# Nanobody replacements against an Arm DNA-binding domain

A phenylalanine on a strand was the only aromatic residue at this site, which also took in a loop and helices rich in arginine and lysine. The target was an Arm DNA-binding domain-containing protein from Pseudomonadota, possibly a single domain of it, and the binder was a nanobody (VHH).

Target sequence: MQCARPHRKNRRISISDAQGLYLLVKPNGTKLWRLKYRFGGKETALSFGAYPEVSLINARRARESAREELRNGQDPSLTRQQKRAEAVRTSI

Starting nanobody: QVQLQESGGGLVQAGGSLRLSCAASGRTSSLGLVGWFRQAPGKEREFVAAILRRNGTPYDADSVKGRFAISRDNAKNTVYLQMNSLKPEDTAVYYCAASLLNYLVTGPSEFDYWGQGTQVTVSS

This is the structural model for those sequences.
């Protein structure tokens, strides 16, 4: 008798690439590109957008651009927050 | 404060080409990513292509890969979308958008400035 197991769409699945990039597949079928990285001893993650709107090639390009920020001593998560706060503060 | 103005839209037959332009003005040195979205009636705004200001790296959606190419002209503060092999399903309002972030994002909420849009209509 075939056992009734959860199908793939009922659980999260991560598909790893390299250098912290992975694809998170949610139960509802949403697929998100994520970059796991460390900064100042803390581990965190960025989202780069959804598959298939962002291809593997473009997700890898996003990883490289975010990792360049890291190499320059900048936290991409903090840079996002600071740039958004600066844009709001300089508005009329 | 940044303003974006699109141009180059119009009516074209299937298989034809158009080049869209997005001219940026104001404090454009703060922009990290400039790109294009499109929205057909009754549909959500869809990412089309973007170019990273830092190094000129282009990105494109799979739906337009091989047909559309994004580029820029630094002297004119302008970003272009070359659209080739156009199909009726490419019919939409095309929006230029810009983000302060220095890496690829594709969600509309990640883009800080928007143009007013330019209509592209592809007849069969």
């Amino acid at each position: 008798m075939q056992c009734a197991r959860p199908h793939r769409k009922n659980r999260r699945i991560s598909i790893s690439d390299a250098q912290g990039l992975y694809l998170l597949v949610k139960p509802n079928g949403t697929k998100l590109w994520r970059l796991k990285y460390r900064f100042g001893g803390k581990e965190t993650a960025l989202s780069f957008g959804a598959y298939p709107e962002v291809s593997l090639i473009n997700a890898r390009r996003a990883r490289e651009s975010a990792r360049e920020e890291l190499r320059n001593g900048q936290d991409p998560s903090l840079t996002r927050q600071q740039k958004r706060a600066e844009a709001v503060r300089t508005s009329i | 404060q940044v303003q974006l103005q699109e141009s180059g839209g119009g009516l074209v037959q299937a298989g034809g080409s158009l080049r869209l332009s997005c001219a940026a003005s104001g404090r454009t040195s703060s922009l990290g990513l400039v790109g294009w979205f499109r929205q057909a009636p009754g549909k959500e705004r869809e990412f089309v292509a973007a170019i990273l200001r830092r190094n000129g790296t282009p990105y494109d959606a799979d739906s337009v890969k091989g047909r559309f190419a994004i580029s820029r002209d630094n002297a004119k503060n302008t970003v272009y979308l070359q659209m080739n092999s156009l199909k009726p399903e490419d019919t939409a309002v095309y929006y230029c958008a810009a983000s302060l972030l220095n890496y690829l994002v594709t969600g509309p909420s990640e883009f800080d400035y928007w143009g007013q849009g330019t209509q592209v209509t592809v007849s069969s």

All structures and binding outcomes here were computed, and none was backed by experiment. Numbering ran sequentially along each chain, without an antibody scheme. Each round made a replacement in the best design so far, called the incumbent.

## Round 1: T106N

T106N, in CDR3, was predicted to weaken binding. The threonine had rested against target V54, whereas the asparagine variant could not be placed reliably. Asparagine lacks threonine's methyl group, which may have suited that nonpolar neighbour.

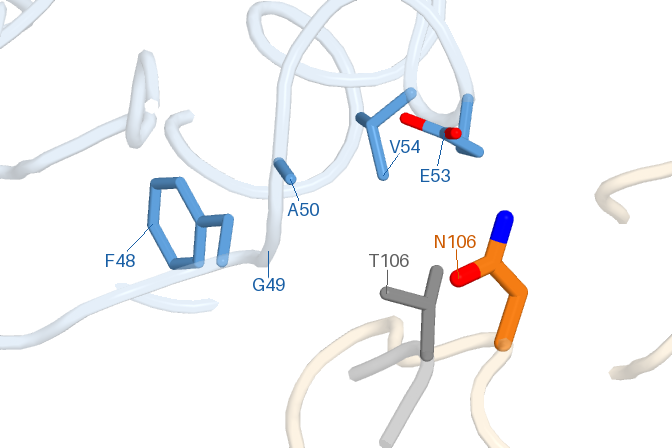
T106N near target F48 and V54, with the old side chain in gray, the new one in orange and target residues in blue. Only one of the repeated predictions is pictured each time, with dashes for its possible hydrogen bonds; only those that persist from model to model count as bonds in the text.

## Round 2: L104K

The CDR3 replacement L104K was predicted to impair binding severely. Leucine had lain against target A62, and with lysine no dependable pose emerged. A positive charge was probably hard to accommodate on this small nonpolar patch.

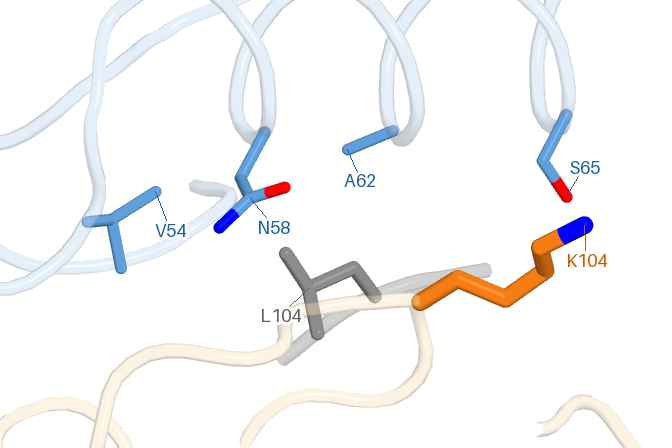
L104K with target V54, N58, A62 and S65.

## Round 3: L104I

L104I was predicted to weaken binding, so the starting design remained the incumbent. Where leucine had met target A62, its isomer left the binding mode uncertain. Hydrophobicity alone seemed insufficient, and isoleucine's branch next to the backbone may have fitted poorly.

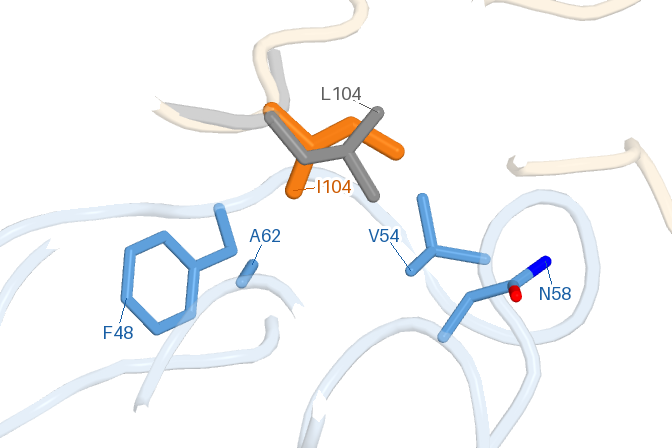
L104I beside target F48, V54, N58 and A62.

## Round 4: S109Q

Predicted binding was essentially unchanged by S109Q in CDR3, and serine was retained. S109 had made a backbone hydrogen bond to target R84, while glutamine found no lasting partner. That bond apparently contributed little.

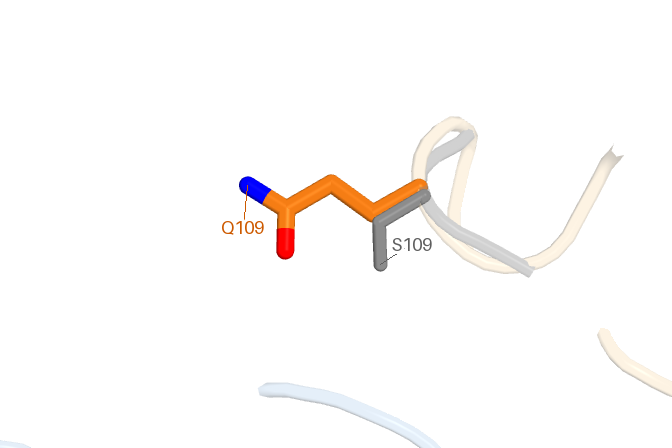
S109Q, with the earlier binder overlaid on the variant's pose and no target residue near enough to draw.

## Round 5: Y59I

In CDR2, Y59I was predicted to strengthen binding, and the variant became the incumbent. Tyrosine had leaned on target R61, whereas isoleucine settled against target N58. Binder L104 also gained contact with target R61 and S65, suggesting that the smaller side chain let CDR3 sit closer to this helix.

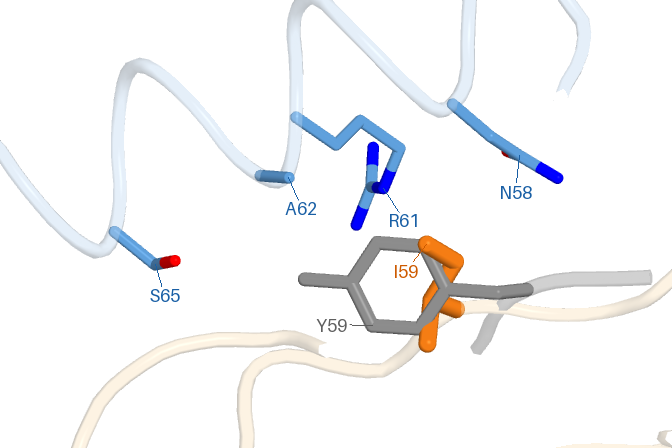
Y59I with target N58, R61, A62 and S65.

## Round 6: L101R

L101R, in CDR3, was predicted to impair binding and was dropped. Like the leucine before it, arginine lay against target R80, but it brought a positive charge close to another. Repulsion was the likely cost.

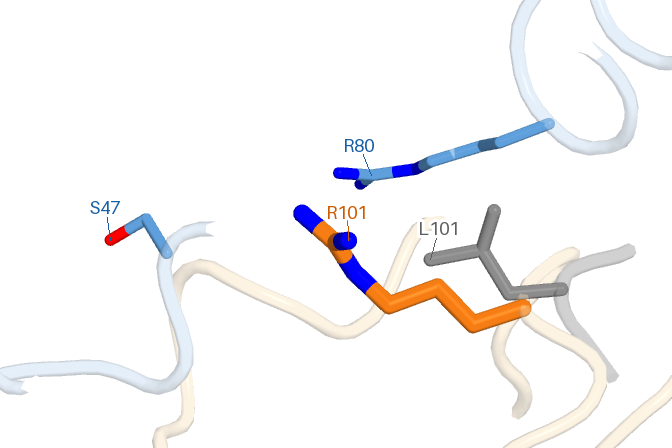
L101R next to target S47 and R80.

## Round 7: L100Y

The replacement L100Y in CDR3 was predicted to weaken binding. Leucine had touched target K83 and made a backbone hydrogen bond to it. Tyrosine kept these contacts and spread onto target R80 and R84, but binder N102 lost its hydrogen bond to K83. The ring may have disturbed its neighbours more than the added contact repaid.

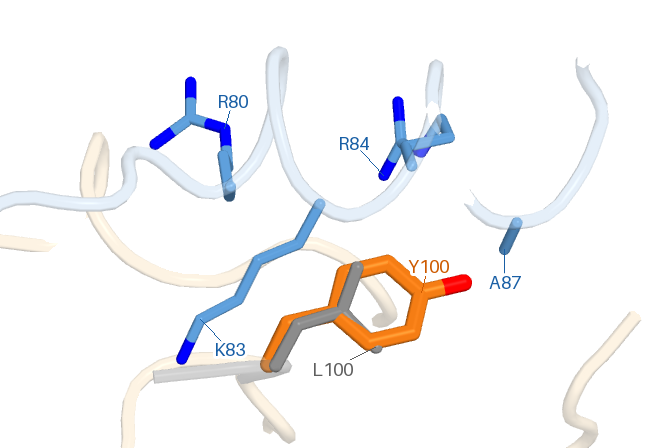
L100Y among target R80, K83, R84 and A87.

## Round 8: L104Y

L104Y was predicted to improve binding and joined Y59I in the incumbent. Leucine had by then contacted target R61, A62 and S65. Tyrosine held on to A62 and S65, including the backbone hydrogen bond to S65, while binder T57 and I59 took over at R61. Binder D60 gained a hydrogen bond to target N58, although binder N102 lost its bond to target K83. A large, uncharged ring appeared to seat the surrounding residues better along the helix.

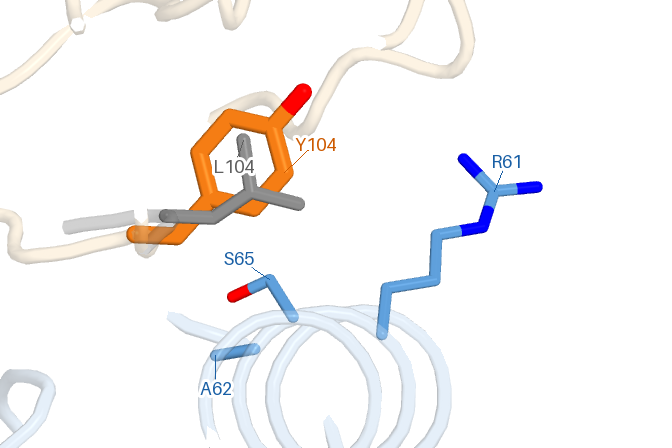
L104Y against target R61, A62 and S65.

## Round 9: P58I

P58I, in CDR2, was predicted to weaken binding sharply. Proline had made a backbone hydrogen bond to target R61, which isoleucine only grazed. Binder T57 also left R61, and framework residues D60 and D62 lost hydrogen bonds to target N58 and E53, respectively. Binder K65 came near the like charge of R61. New hydrogen bonds from binder R27 to target T90 and binder N102 to target E69 did not compensate. Proline's rigidity had probably held this stretch in register.

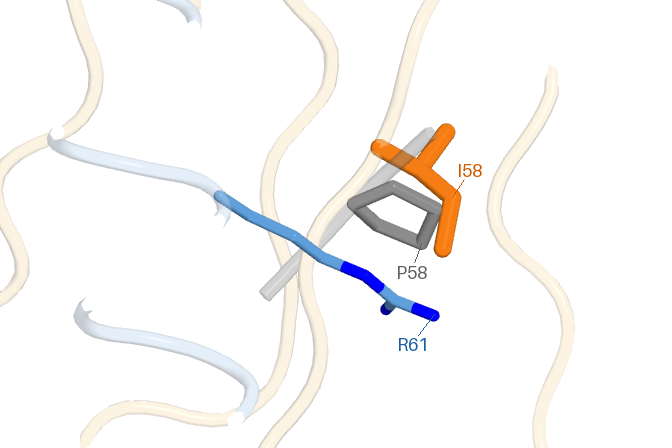
P58I beside target R61.

## Round 10: Y104V

Back in CDR3, Y104V was predicted to impair binding greatly. Valine still reached target A62 but gave up tyrosine's contacts with target S65. Backbone pairing of binder D62 with target E53 and binder T106 with target F48 vanished, as did T106's contact with target V54. Binder L52 and N55 instead met target S65 and E68. Together, the variants at 104 suggested a need for a sizeable, uncharged side chain without a branch next to the backbone.

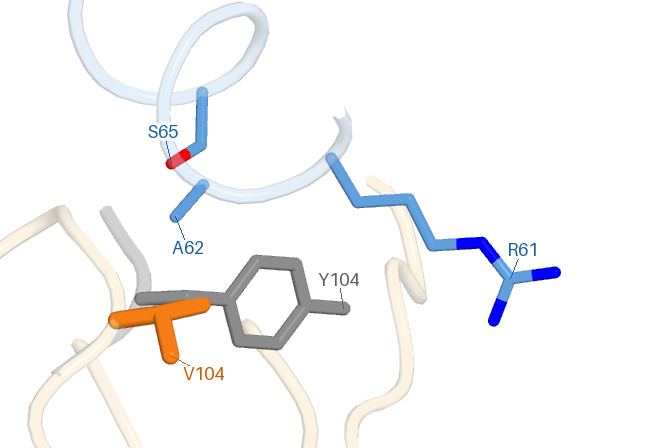
Y104V with target R61, A62 and S65.

## Round 11: Y103D

The CDR3 replacement Y103D was predicted to weaken binding drastically. Tyrosine had nestled among target L46, F48, S65, A66 and P76 and hydrogen-bonded to target R80. Aspartate formed a salt bridge with target R84 instead, with the nanobody in a different pose. Charge pairing seemed a poor substitute for filling this largely nonpolar pocket.

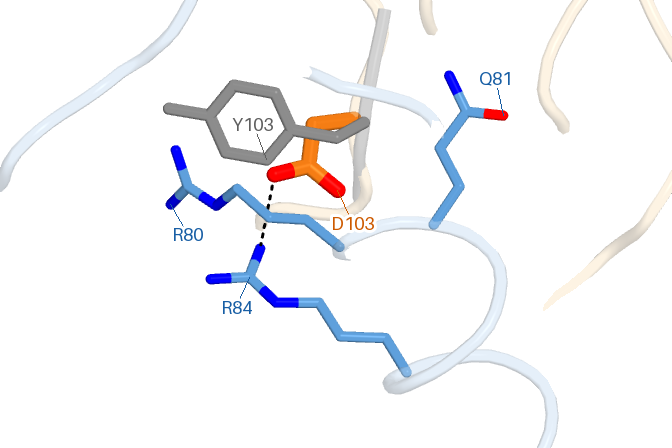
Y103D near target R80, Q81 and R84, with the earlier binder overlaid on the variant's pose.

## Round 12: Y103K

Y103K was predicted to impair binding severely. With the ring gone from the pocket around target F48, the nanobody had no reliable placement. Lysine's flexible chain presumably could not mimic a flat ring, and its charge would be costly to bury near target R80.

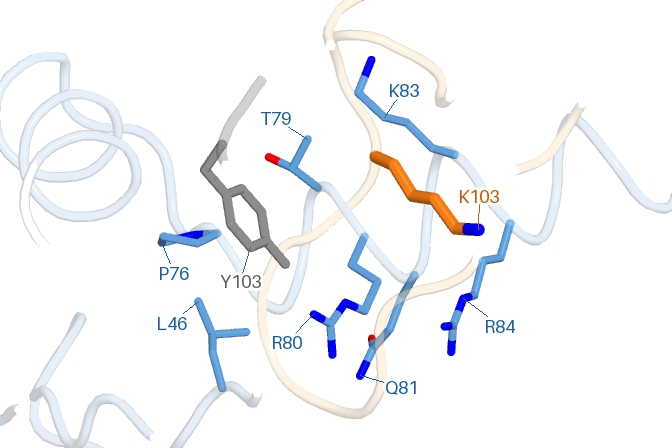
Y103K overlaid on the incumbent's pose, with target residues including L46, P76 and R80.

## Round 13: R54K

R54K, in CDR2, left predicted binding about level, and arginine stayed. Either side chain formed a salt bridge with target E69, so the positive charge appeared to matter more than the group carrying it.

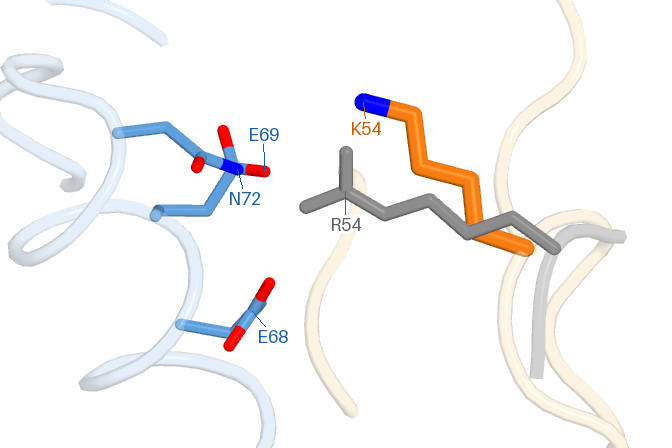
R54K with target E68, E69 and N72.

## Round 14: Y103N

The replacement Y103N was predicted to weaken binding greatly. No trustworthy pose took the place of tyrosine's fit against target L46, F48 and their neighbours. Because asparagine is neutral, the losses at 103 were better explained by the missing aromatic bulk than by charge alone.

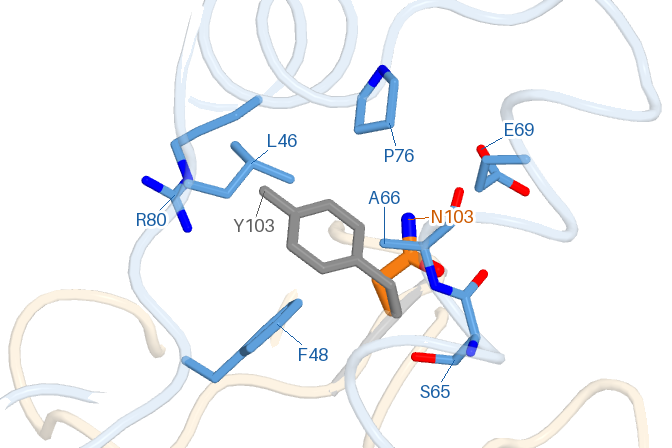
Y103N overlaid on the incumbent's pose, with target residues including L46, F48, A66 and P76.

## Round 15: L52K

In CDR2, L52K was predicted to impair binding. Leucine had only brushed target S65. Lysine pressed against it, hydrogen-bonded to its backbone and formed a salt bridge with target E69. However, the pose shifted: binder N102 reached target T79, while binder D60, D62 and T106 lost hydrogen bonds to target N58, E53 and F48, respectively. These distant losses probably outweighed the local gains.

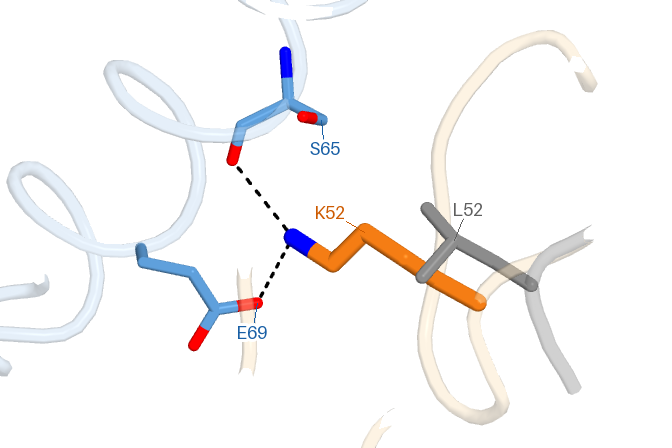
L52K beside target S65 and E69.

## Round 16: E110Y

E110Y, in CDR3, was predicted to strengthen binding and was carried forward. Glutamate had formed salt bridges with target R80 and R84, whereas tyrosine merely skimmed target S47 and R80, so the local contacts did not explain the gain. The benefit may have arisen elsewhere: binder R27 hydrogen-bonded to target T90, binder S30 made a backbone hydrogen bond to target K83, and binder L100 settled against R80.

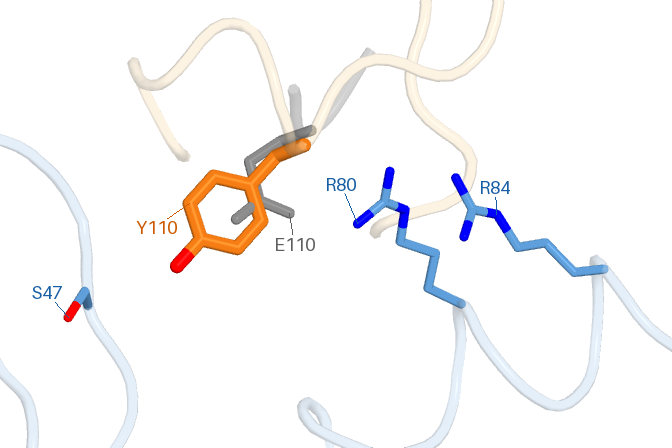
E110Y near target S47, R80 and R84.

## Round 17: D112Y

D112Y, in CDR3, was predicted to weaken binding sharply and was discarded. Aspartate's salt bridges with target R80 and R84 gave way to tyrosine contacts with target R84, A87 and V88. Binder Y103 gained a hydrogen bond to the backbone of target P76, and binder Y110 closed on R80, but the previous round's gains at binder R27, S30 and L100 disappeared. With E110 already replaced, D112 may have been essential for balancing these arginines.

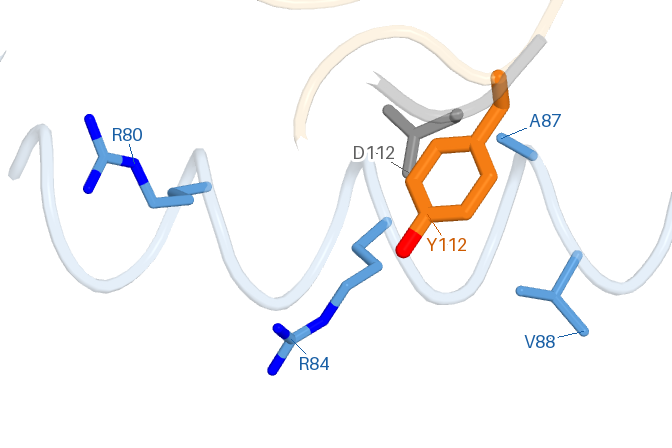
D112Y with target R80, R84, A87 and V88.

## The design with Y59I, L104Y and E110Y

The best design carried Y59I, L104Y and E110Y. Together they were predicted to improve binding greatly over the start, and the interface was modelled with confidence.

Final nanobody: QVQLQESGGGLVQAGGSLRLSCAASGRTSSLGLVGWFRQAPGKEREFVAAILRRNGTPIDADSVKGRFAISRDNAKNTVYLQMNSLKPEDTAVYYCAASLLNYYVTGPSYFDYWGQGTQVTVSS

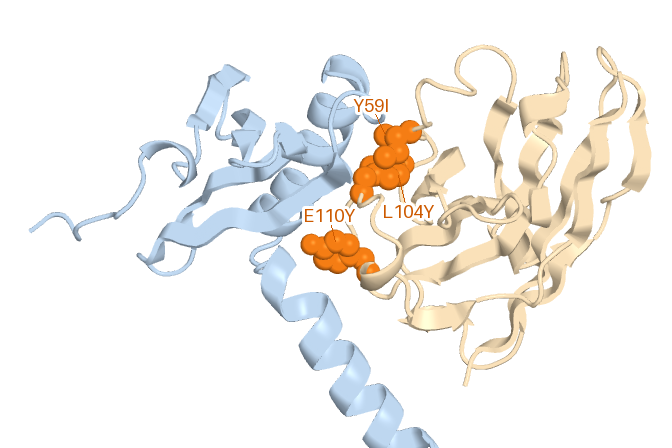
The whole final complex, with the target in pale blue, the binder in pale orange and side chains that differ from the start as orange spheres.

## What the predictions favored

The predictions favored an aromatic core in CDR3, with Y103 in the pocket around target F48 and Y104 across target A62 and S65. Beside them, threonine was preferred to asparagine at 106, and leucine fared better than the alternatives tried at 100 and 101.

Along target N58 and R61, the preferred CDR2 had a rigid proline at 58 and a compact hydrophobic isoleucine at 59. Charge was useful in particular places: arginine or lysine at binder 54 facing target E69, and aspartate at binder 112 facing target R80 and R84. Binder 110 did better with tyrosine than with another acid, and 109 tolerated glutamine.

The changes to avoid were charged or small polar residues at 103, lysine or beta-branched residues at 104, and positive charge beside target R80. The predictions also disfavored extra local contacts that came at the expense of the binder's backbone pairing with target F48 and E53.